# Mutating a minibinder against a haemophore

The target is the haemophore haem-binding domain-containing protein of *Mycobacteroides abscessus*.

Target sequence: MQATNSALGIYFDKYPEANAVITDAYLQPESVGASNIRAYFAAHPQQDRELKDIMAPLDDKKRECRTV

Starting binder: SSEEEIEYLKELGKEIFRILDEAEEAKKKGNKKELKELIKQAKLLLKYAPWMVYSEPPDPGYEKKVEEFKKIKKEVLKRIEKLLNN

Predicted starting complex, target first:
């Protein structure tokens, strides 16, 4: 967990726009925040992949349900 | 799937709450440096939740996933506010 938190800090320092879109969603209606987050990460697949990789140890259960 | 992610959200919430429990202990001891660091860690880990919930299109269970996130977010932000204002 500590290594994951350190990597998250580095990630959001590297990608301040990703940090902004996520934190702005706290202040917006759900549908607006969700649309903005989805659009941002769809436009930035490398940033999306990096975040998935950082959280992979925590997300092992999510990966168990991969479809062929 | 959203249904599987609800379990991840609950586990994520438990870990954030554990961090906030430690922050409350640090505050009782007057350890302001540790208090600030633990709040920072809780905020960082919370940022994973909206990405997980919203980055993929809705599927069956999506509304329950959103409700679980809102519940976790509300509680985490409330506890952080208490730590900073007391």
């Amino acid at each position: 967990m500590q290594a994951t938190n350190s990597a998250l800090g580095i990630y959001f320092d590297k990608y301040p726009e990703a940090n902004a879109v996520i934190t702005d969603a706290y202040l917006q209606p759900e549908s607006v925040g969700a649309s903005n987050i989805r659009a941002y990460f769809a436009a930035h697949p490398q940033q999306d992949r990096e975040l998935k990789d950082i959280m992979a140890p925590l997300d092992d259960k999510k990966r168990e349900c991969r479809t062929v | 799937s959203s249904e599987e992610e609800i379990e991840y959200l609950k586990e994520l919430g438990k870990e954030i709450f554990r961090i906030l429990d430690e922050a409350e202990e640090a505050k009782k001891k007057g350890n302001k440096k540790e208090l600030k660091e633990l709040i920072k860690q809780a905020k960082l880990l919370l940022k994973y939740a909206p990405w997980m919930v919203y980055s993929e299109p809705p599927d069956p269970g999506y509304e329950k996933k959103v409700e679980e996130f809102k519940k976790i977010k509300k509680e985490v932000l409330k506890r952080i506010e208490k730590l900073l204002n007391n």

None of these binders was made or tested, and all structures and binding effects are computed predictions.

## Round 1: Glu5Tyr + Tyr8Glu

In binder helix 1, Glu5 grazes target Lys62, while Tyr8 rests against target Asp59 and Lys62 and hydrogen-bonds to the Asp59 backbone. I'd call this pair neutral for predicted binding. Tyr5 finds no steady partner, and Glu8 puts a negative charge beside target Asp59, apparently at little net cost. The starting binder remains the baseline.

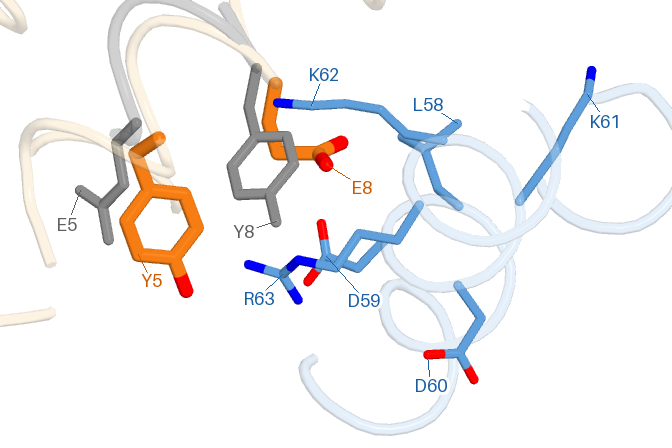
Glu5Tyr + Tyr8Glu near target Asp59 and Lys62, with old side chains gray, new ones orange and target residues blue. In every panel, a dashed line is a polar contact in that particular model; the discussion ignores those that don't recur across predictions.

## Round 2: Glu4Ala + Tyr48Leu

Glu4 in helix 1 brushes target Lys62, and Tyr48 in helix 2 touches target Met55. With these mutations, the modelled binder appears to bind more tightly and becomes the baseline. Ala4 makes no steady contact, while Leu48 meets target Leu8. Leucine may fit this hydrophobic patch better, though either mutation could be responsible.

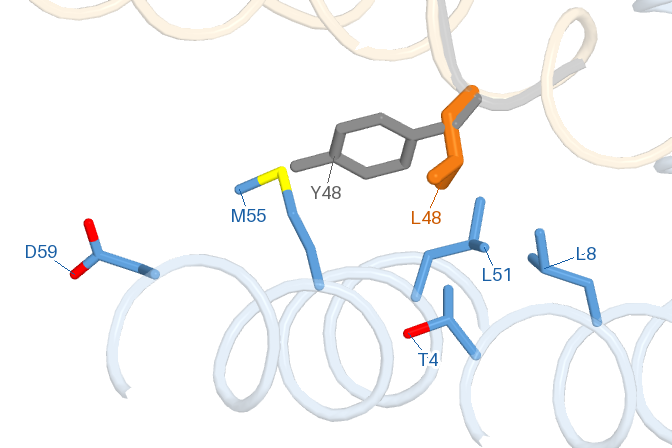
Tyr48Leu among target Leu8, Leu51 and Met55.

## Round 3: Lys47Tyr + Trp51Met

In helix 2, Lys47 lies against target Phe12, Ile22 and Thr23 and hydrogen-bonds to target Asn19. Binder Trp51 contacts target Phe41, Leu51, Lys52 and Met55 and hydrogen-bonds to target Asp48. This pair seems highly unfavorable to predicted binding and is dropped. The binder can no longer be placed reliably, perhaps because two anchors have changed at once.

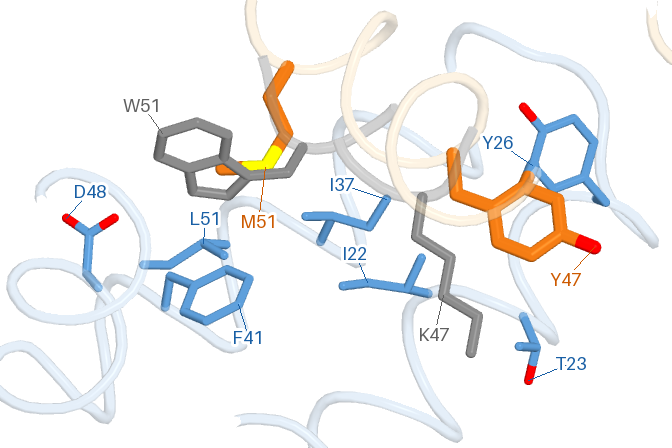
Lys47Tyr + Trp51Met with target Ile22, Phe41 and Asp48.

## Round 4: Gln41Leu + Lys70Glu

Gln41 in helix 2 touches target Asn5, and Lys70 in helix 3 forms a salt bridge with target Glu30. This variant's predicted engagement likely remains steady, so the baseline stands. Leu41 keeps its contact, while Glu70 faces a like charge. The salt bridge may therefore contribute little, as is common for exposed ion pairs.

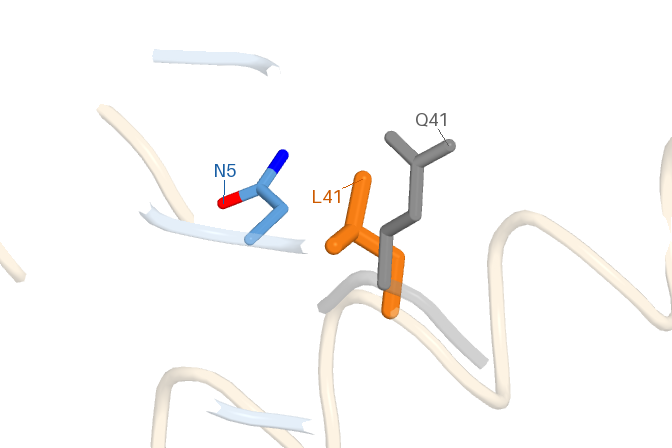
Gln41Leu beside target Asn5.

## Round 5: Tyr8Arg + Gln41Leu

Binder Tyr8 now touches target Met55, Leu58 and Asp59 and hydrogen-bonds to the Met55 backbone, while Gln41 meets target Asn5. I'd call this a predicted draw, leaving the baseline unchanged. Arg8 forms a salt bridge with target Asp59, possibly offsetting the lost ring contacts, and Leu41 still meets target Asn5.

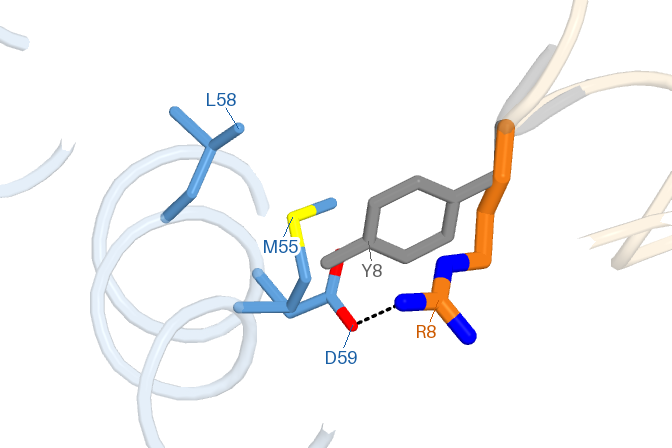
Tyr8Arg near target Met55, Leu58 and Asp59.

## Round 6: Leu44Ser + Phe69Trp

Leu44 in helix 2 covers target Leu8 and Gly9, and Phe69 in helix 3 skims target Tyr26. With these mutations, the binder is predicted to bind far less tightly, and both are discarded. No dependable binding arrangement emerges, so the contacts cannot show whether small serine or bulky tryptophan is responsible.

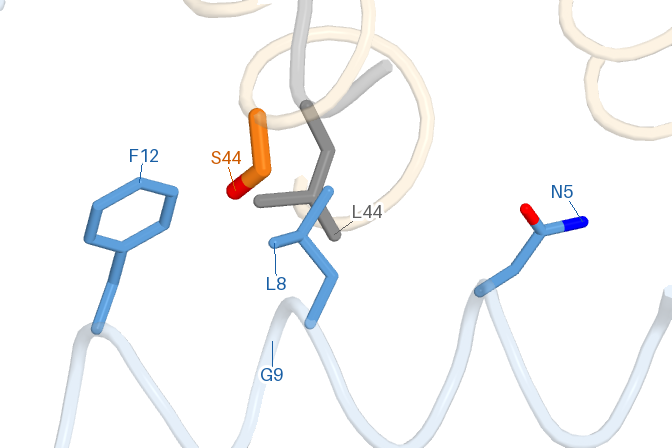
Leu44Ser with target Leu8 and Gly9.

## Round 7: Glu7Trp

Glu7 in helix 1 has no steady target partner. This mutation seems inconsequential for predicted binding and is not kept. Trp7 finds no partner either, which probably explains why its large ring adds nothing.

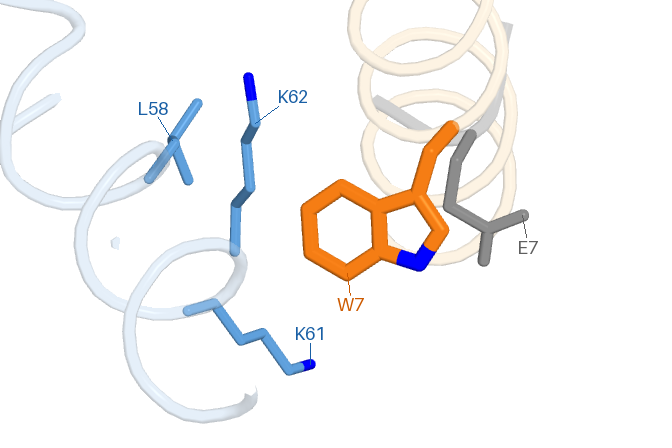
Glu7Trp with target Leu58, Lys61 and Lys62.

## Round 8: Glu15Gly + Leu48Phe

Glu15 in helix 1 contacts target Met1, and binder Leu48 contacts target Leu8. The variant's predicted engagement likely fades, so the baseline holds. Phe48 reaches target Thr4, Leu8, Leu51, Ile54, Met55 and Leu58, while Gly15 nearly loses its contact. More contacts need not mean a better fit: the ring may crowd the patch, or glycine may destabilize its helix.

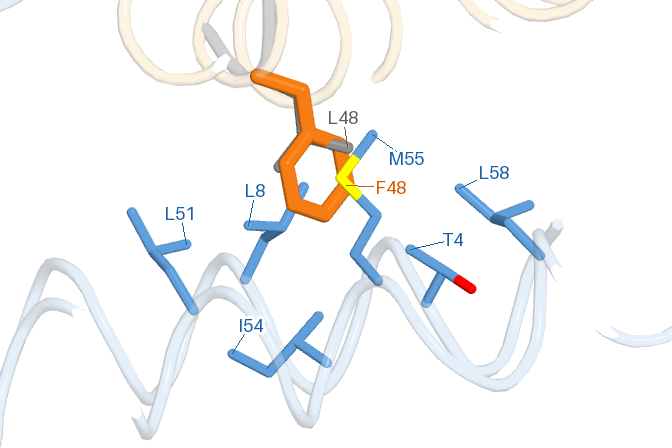
Leu48Phe among target Leu8, Leu51, Ile54 and Met55.

## Round 9: Leu48Tyr + Lys70Arg

Binder Leu48 sits against target Leu8, and Lys70 pairs with target Glu30. I'd call this combination a predicted loser, and it is set aside. Arg70 preserves the salt bridge, while Tyr48 adds packing and hydrogen bonds to the backbone of target Leu51 and Met55. Together with round 2, this suggests that leucine suits the site better despite touching less.

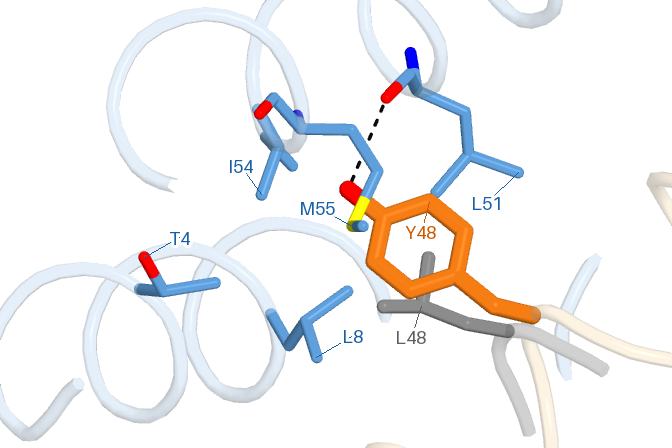
Leu48Tyr among target Leu8, Leu51 and Met55.

## Round 10: Lys47Trp + Leu48Met

Binder Lys47 spans target Phe12, Asn19, Ile22 and Thr23, next to Leu48 on target Leu8. With this pair, the modelled binder appears to bind less tightly, and the baseline stays. Trp47 hydrogen-bonds to target Asn19 and Thr23 but leaves target Phe12, which Met48 now reaches. The reshaped side chains may seat helix 2 less well.

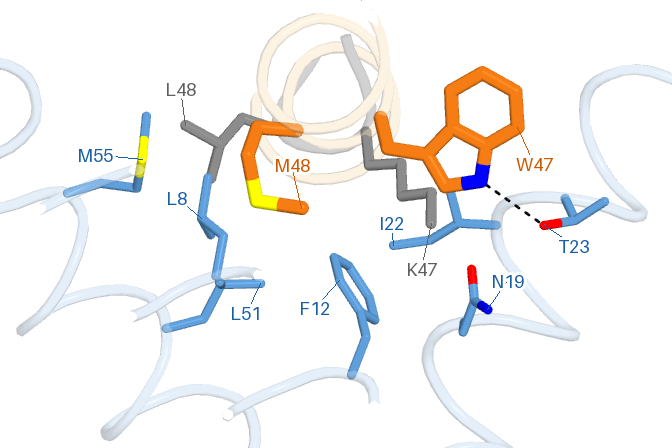
Lys47Trp + Leu48Met near target Leu8, Phe12, Asn19 and Thr23.

## Round 11: Glu56Lys

Glu56, in the loop after helix 2, hydrogen-bonds through its backbone to target Arg38. This mutation seems favorable to predicted binding and joins the baseline. Lys56 keeps the same bond, so its direct contacts do not explain the gain. Charge may matter, since Glu56 approaches target Asp48 in the round 4 variant.

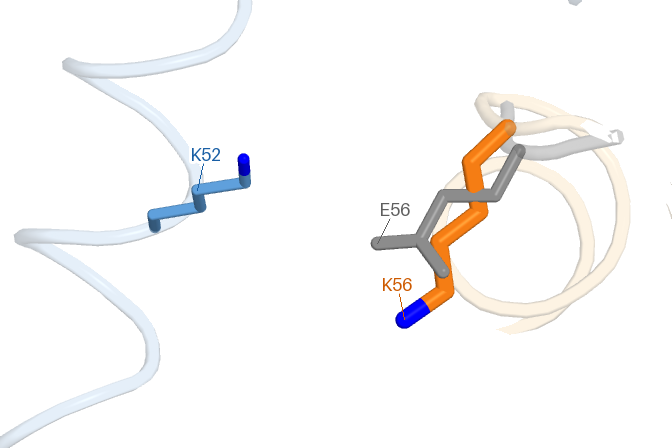
Glu56Lys with target Lys52.

## Round 12: Pro50Lys + Pro58Phe

Pro50 in helix 2 lightly touches target Ile22, Tyr26 and Ile37, and Pro58 in the binder's loop grazes target Arg38. Predicted engagement likely weakens, and neither mutation is kept. Lys50 gains a salt bridge with target Asp24 and Phe58 leans on target Arg38, but binder Leu46 and Phe69 lose target Tyr26. That lost packing may outweigh the additions.

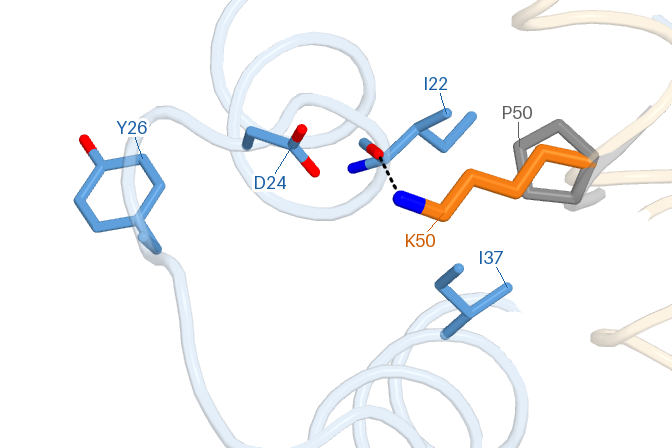
Pro50Lys near target Ile22, Asp24 and Tyr26.

## Round 13: Lys47Arg + Leu48Tyr

Binder Lys47 contacts target Phe12, Asn19 and Ile22, and Leu48 contacts target Leu8. I'd call this pair a heavy loser for predicted binding, so the baseline stands. Arg47 retains lysine's partners, while Tyr48 trades target Leu8 for target Leu51 and Met55. Binder Trp51 loses target Met55, hinting at crowding, though the contacts hardly explain so large a drop.

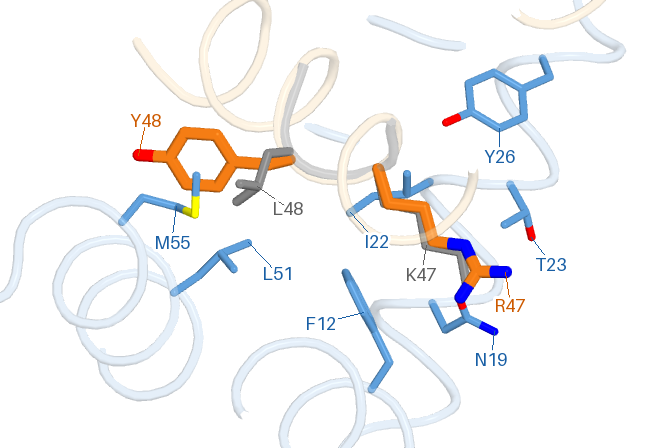
Lys47Arg + Leu48Tyr near target Phe12, Asn19 and Met55.

## Round 14: Glu7Asp + Pro58Asp

Binder Glu7 lacks a steady contact, and Pro58 just reaches target Arg38. With these mutations, the binder is expected to bind less tightly, and both are dropped. Neither aspartate engages the target. Replacing a rigid proline may loosen the loop, but the cause is unclear.

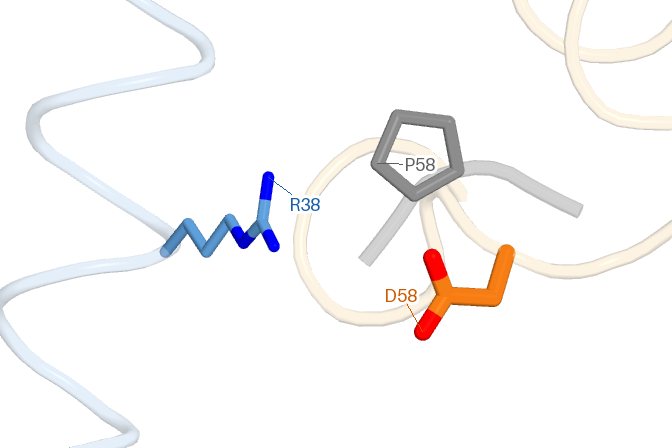
Pro58Asp with target Arg38.

## Round 15: Leu44Ile + Leu45Ile

In helix 2, Leu44 touches target Leu8 and Gly9, and Leu45 touches target Asn5. These swaps seem immaterial to predicted binding and are not carried forward. Ile44 keeps target Leu8 and Ile45 keeps target Asn5, suggesting that this surface tolerates different branching.

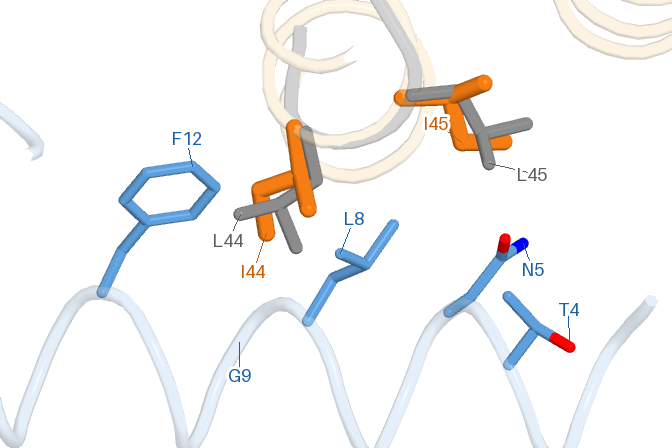
Leu44Ile + Leu45Ile beside target Asn5, Leu8 and Gly9.

## Round 16: Leu44Asn + Glu67Lys

Binder Leu44 lies over target Leu8 and Gly9, while Glu67 in helix 3 has no steady partner. The variant's predicted engagement likely intensifies, making it the baseline. Asn44 touches only target Leu8, and Lys67 makes no steady contact. The contacts offer no clear reason, and either local polarity or overall charge could contribute.

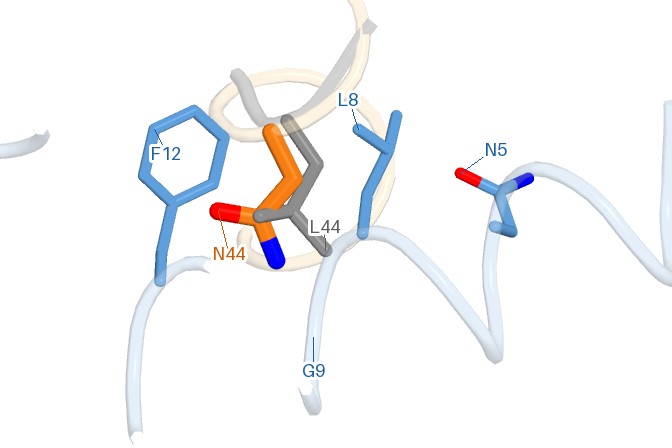
Leu44Asn beside target Leu8 and Gly9.

## Round 17: Glu7Lys + Asn44Arg

In this baseline, Glu7 forms a salt bridge with target Lys62, and Asn44 touches target Leu8. I'd call the pair a predicted loser, and it is discarded. Arg44 adds hydrogen bonds to target Asn5, but Lys7 loses the bridge and sits near target Arg63. Repulsion there, or the bulk of Arg44, could explain the decline.

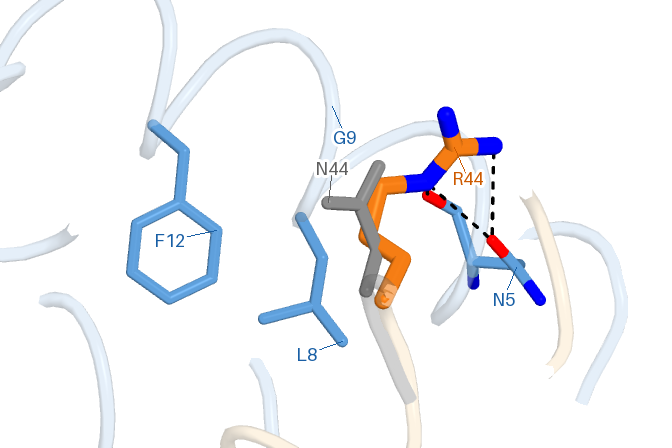
Asn44Arg beside target Asn5, Leu8 and Gly9.

## Round 18: Trp51Tyr + Phe69Tyr

Binder Trp51 nestles among target Phe41, Leu51, Lys52 and Met55 and hydrogen-bonds to target Asp48, while Phe69 contacts target Tyr26. With this pair, the modelled binder appears to bind more tightly and becomes the baseline. Tyr51 keeps the packing and hydrogen-bonds to target Lys52 and to both the side chain and backbone of target Asp48. Tyr69 only brushes its partner, so Tyr51 is the likelier contributor, though its effect is not isolated.

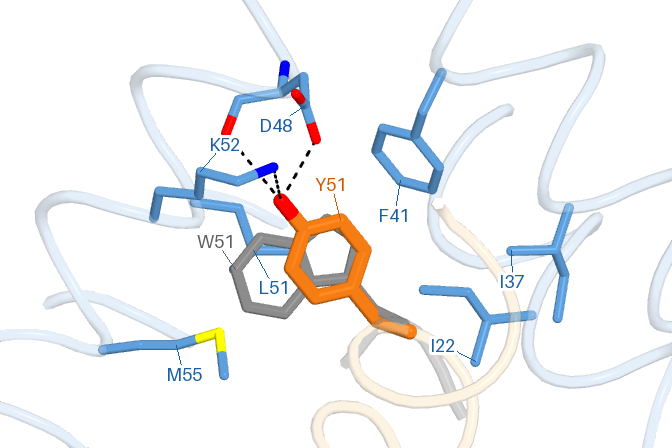
Trp51Tyr among target Phe41, Asp48, Lys52 and Met55.

## The final design

The best design comes from round 18 and carries Glu4Ala + Leu44Asn + Tyr48Leu + Trp51Tyr + Glu56Lys + Glu67Lys + Phe69Tyr. It is predicted to bind far better than the starting binder, with a confidently modelled interface.

Final binder: SSEAEIEYLKELGKEIFRILDEAEEAKKKGNKKELKELIKQAKNLLKLAPYMVYSKPPDPGYEKKVKEYKKIKKEVLKRIEKLLNN

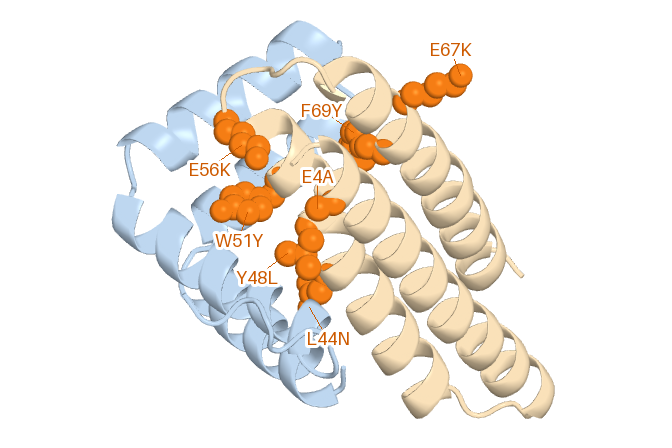
The final complex, with the target pale blue, the binder pale orange and the mutated side chains as orange spheres.

## What this target wants

The predictions favor an interface carried by binder helix 2. At position 51 they favor an aromatic ring that can also hydrogen-bond to target Asp48, with tyrosine in the best design. They favor leucine at 48, against target Leu8, Leu51 and Met55, and lysine at 47, lying along target Phe12 and Ile22 and bonding to target Asn19. Around this core, binder Leu46, Lys73 and Leu77 contact target Tyr26, and Tyr54 covers target Glu30, Ala34 and Ile37, although these positions were never varied.

The predictions also favor lysine over glutamate at binder position 56 and accommodate asparagine at 44 alongside lysine at 67. Positions 8, 41 and 70 appear tolerant.

They disfavor variants with aromatic residues at 48, larger residues at 47 or replacements for Pro58, and strongly disfavor Lys47Tyr + Trp51Met, Lys47Arg + Leu48Tyr and Leu44Ser + Phe69Trp. All these warnings come from paired mutations, so blame for any one residue is tentative. Adding bulk to gain contacts repeatedly fails to improve predicted binding.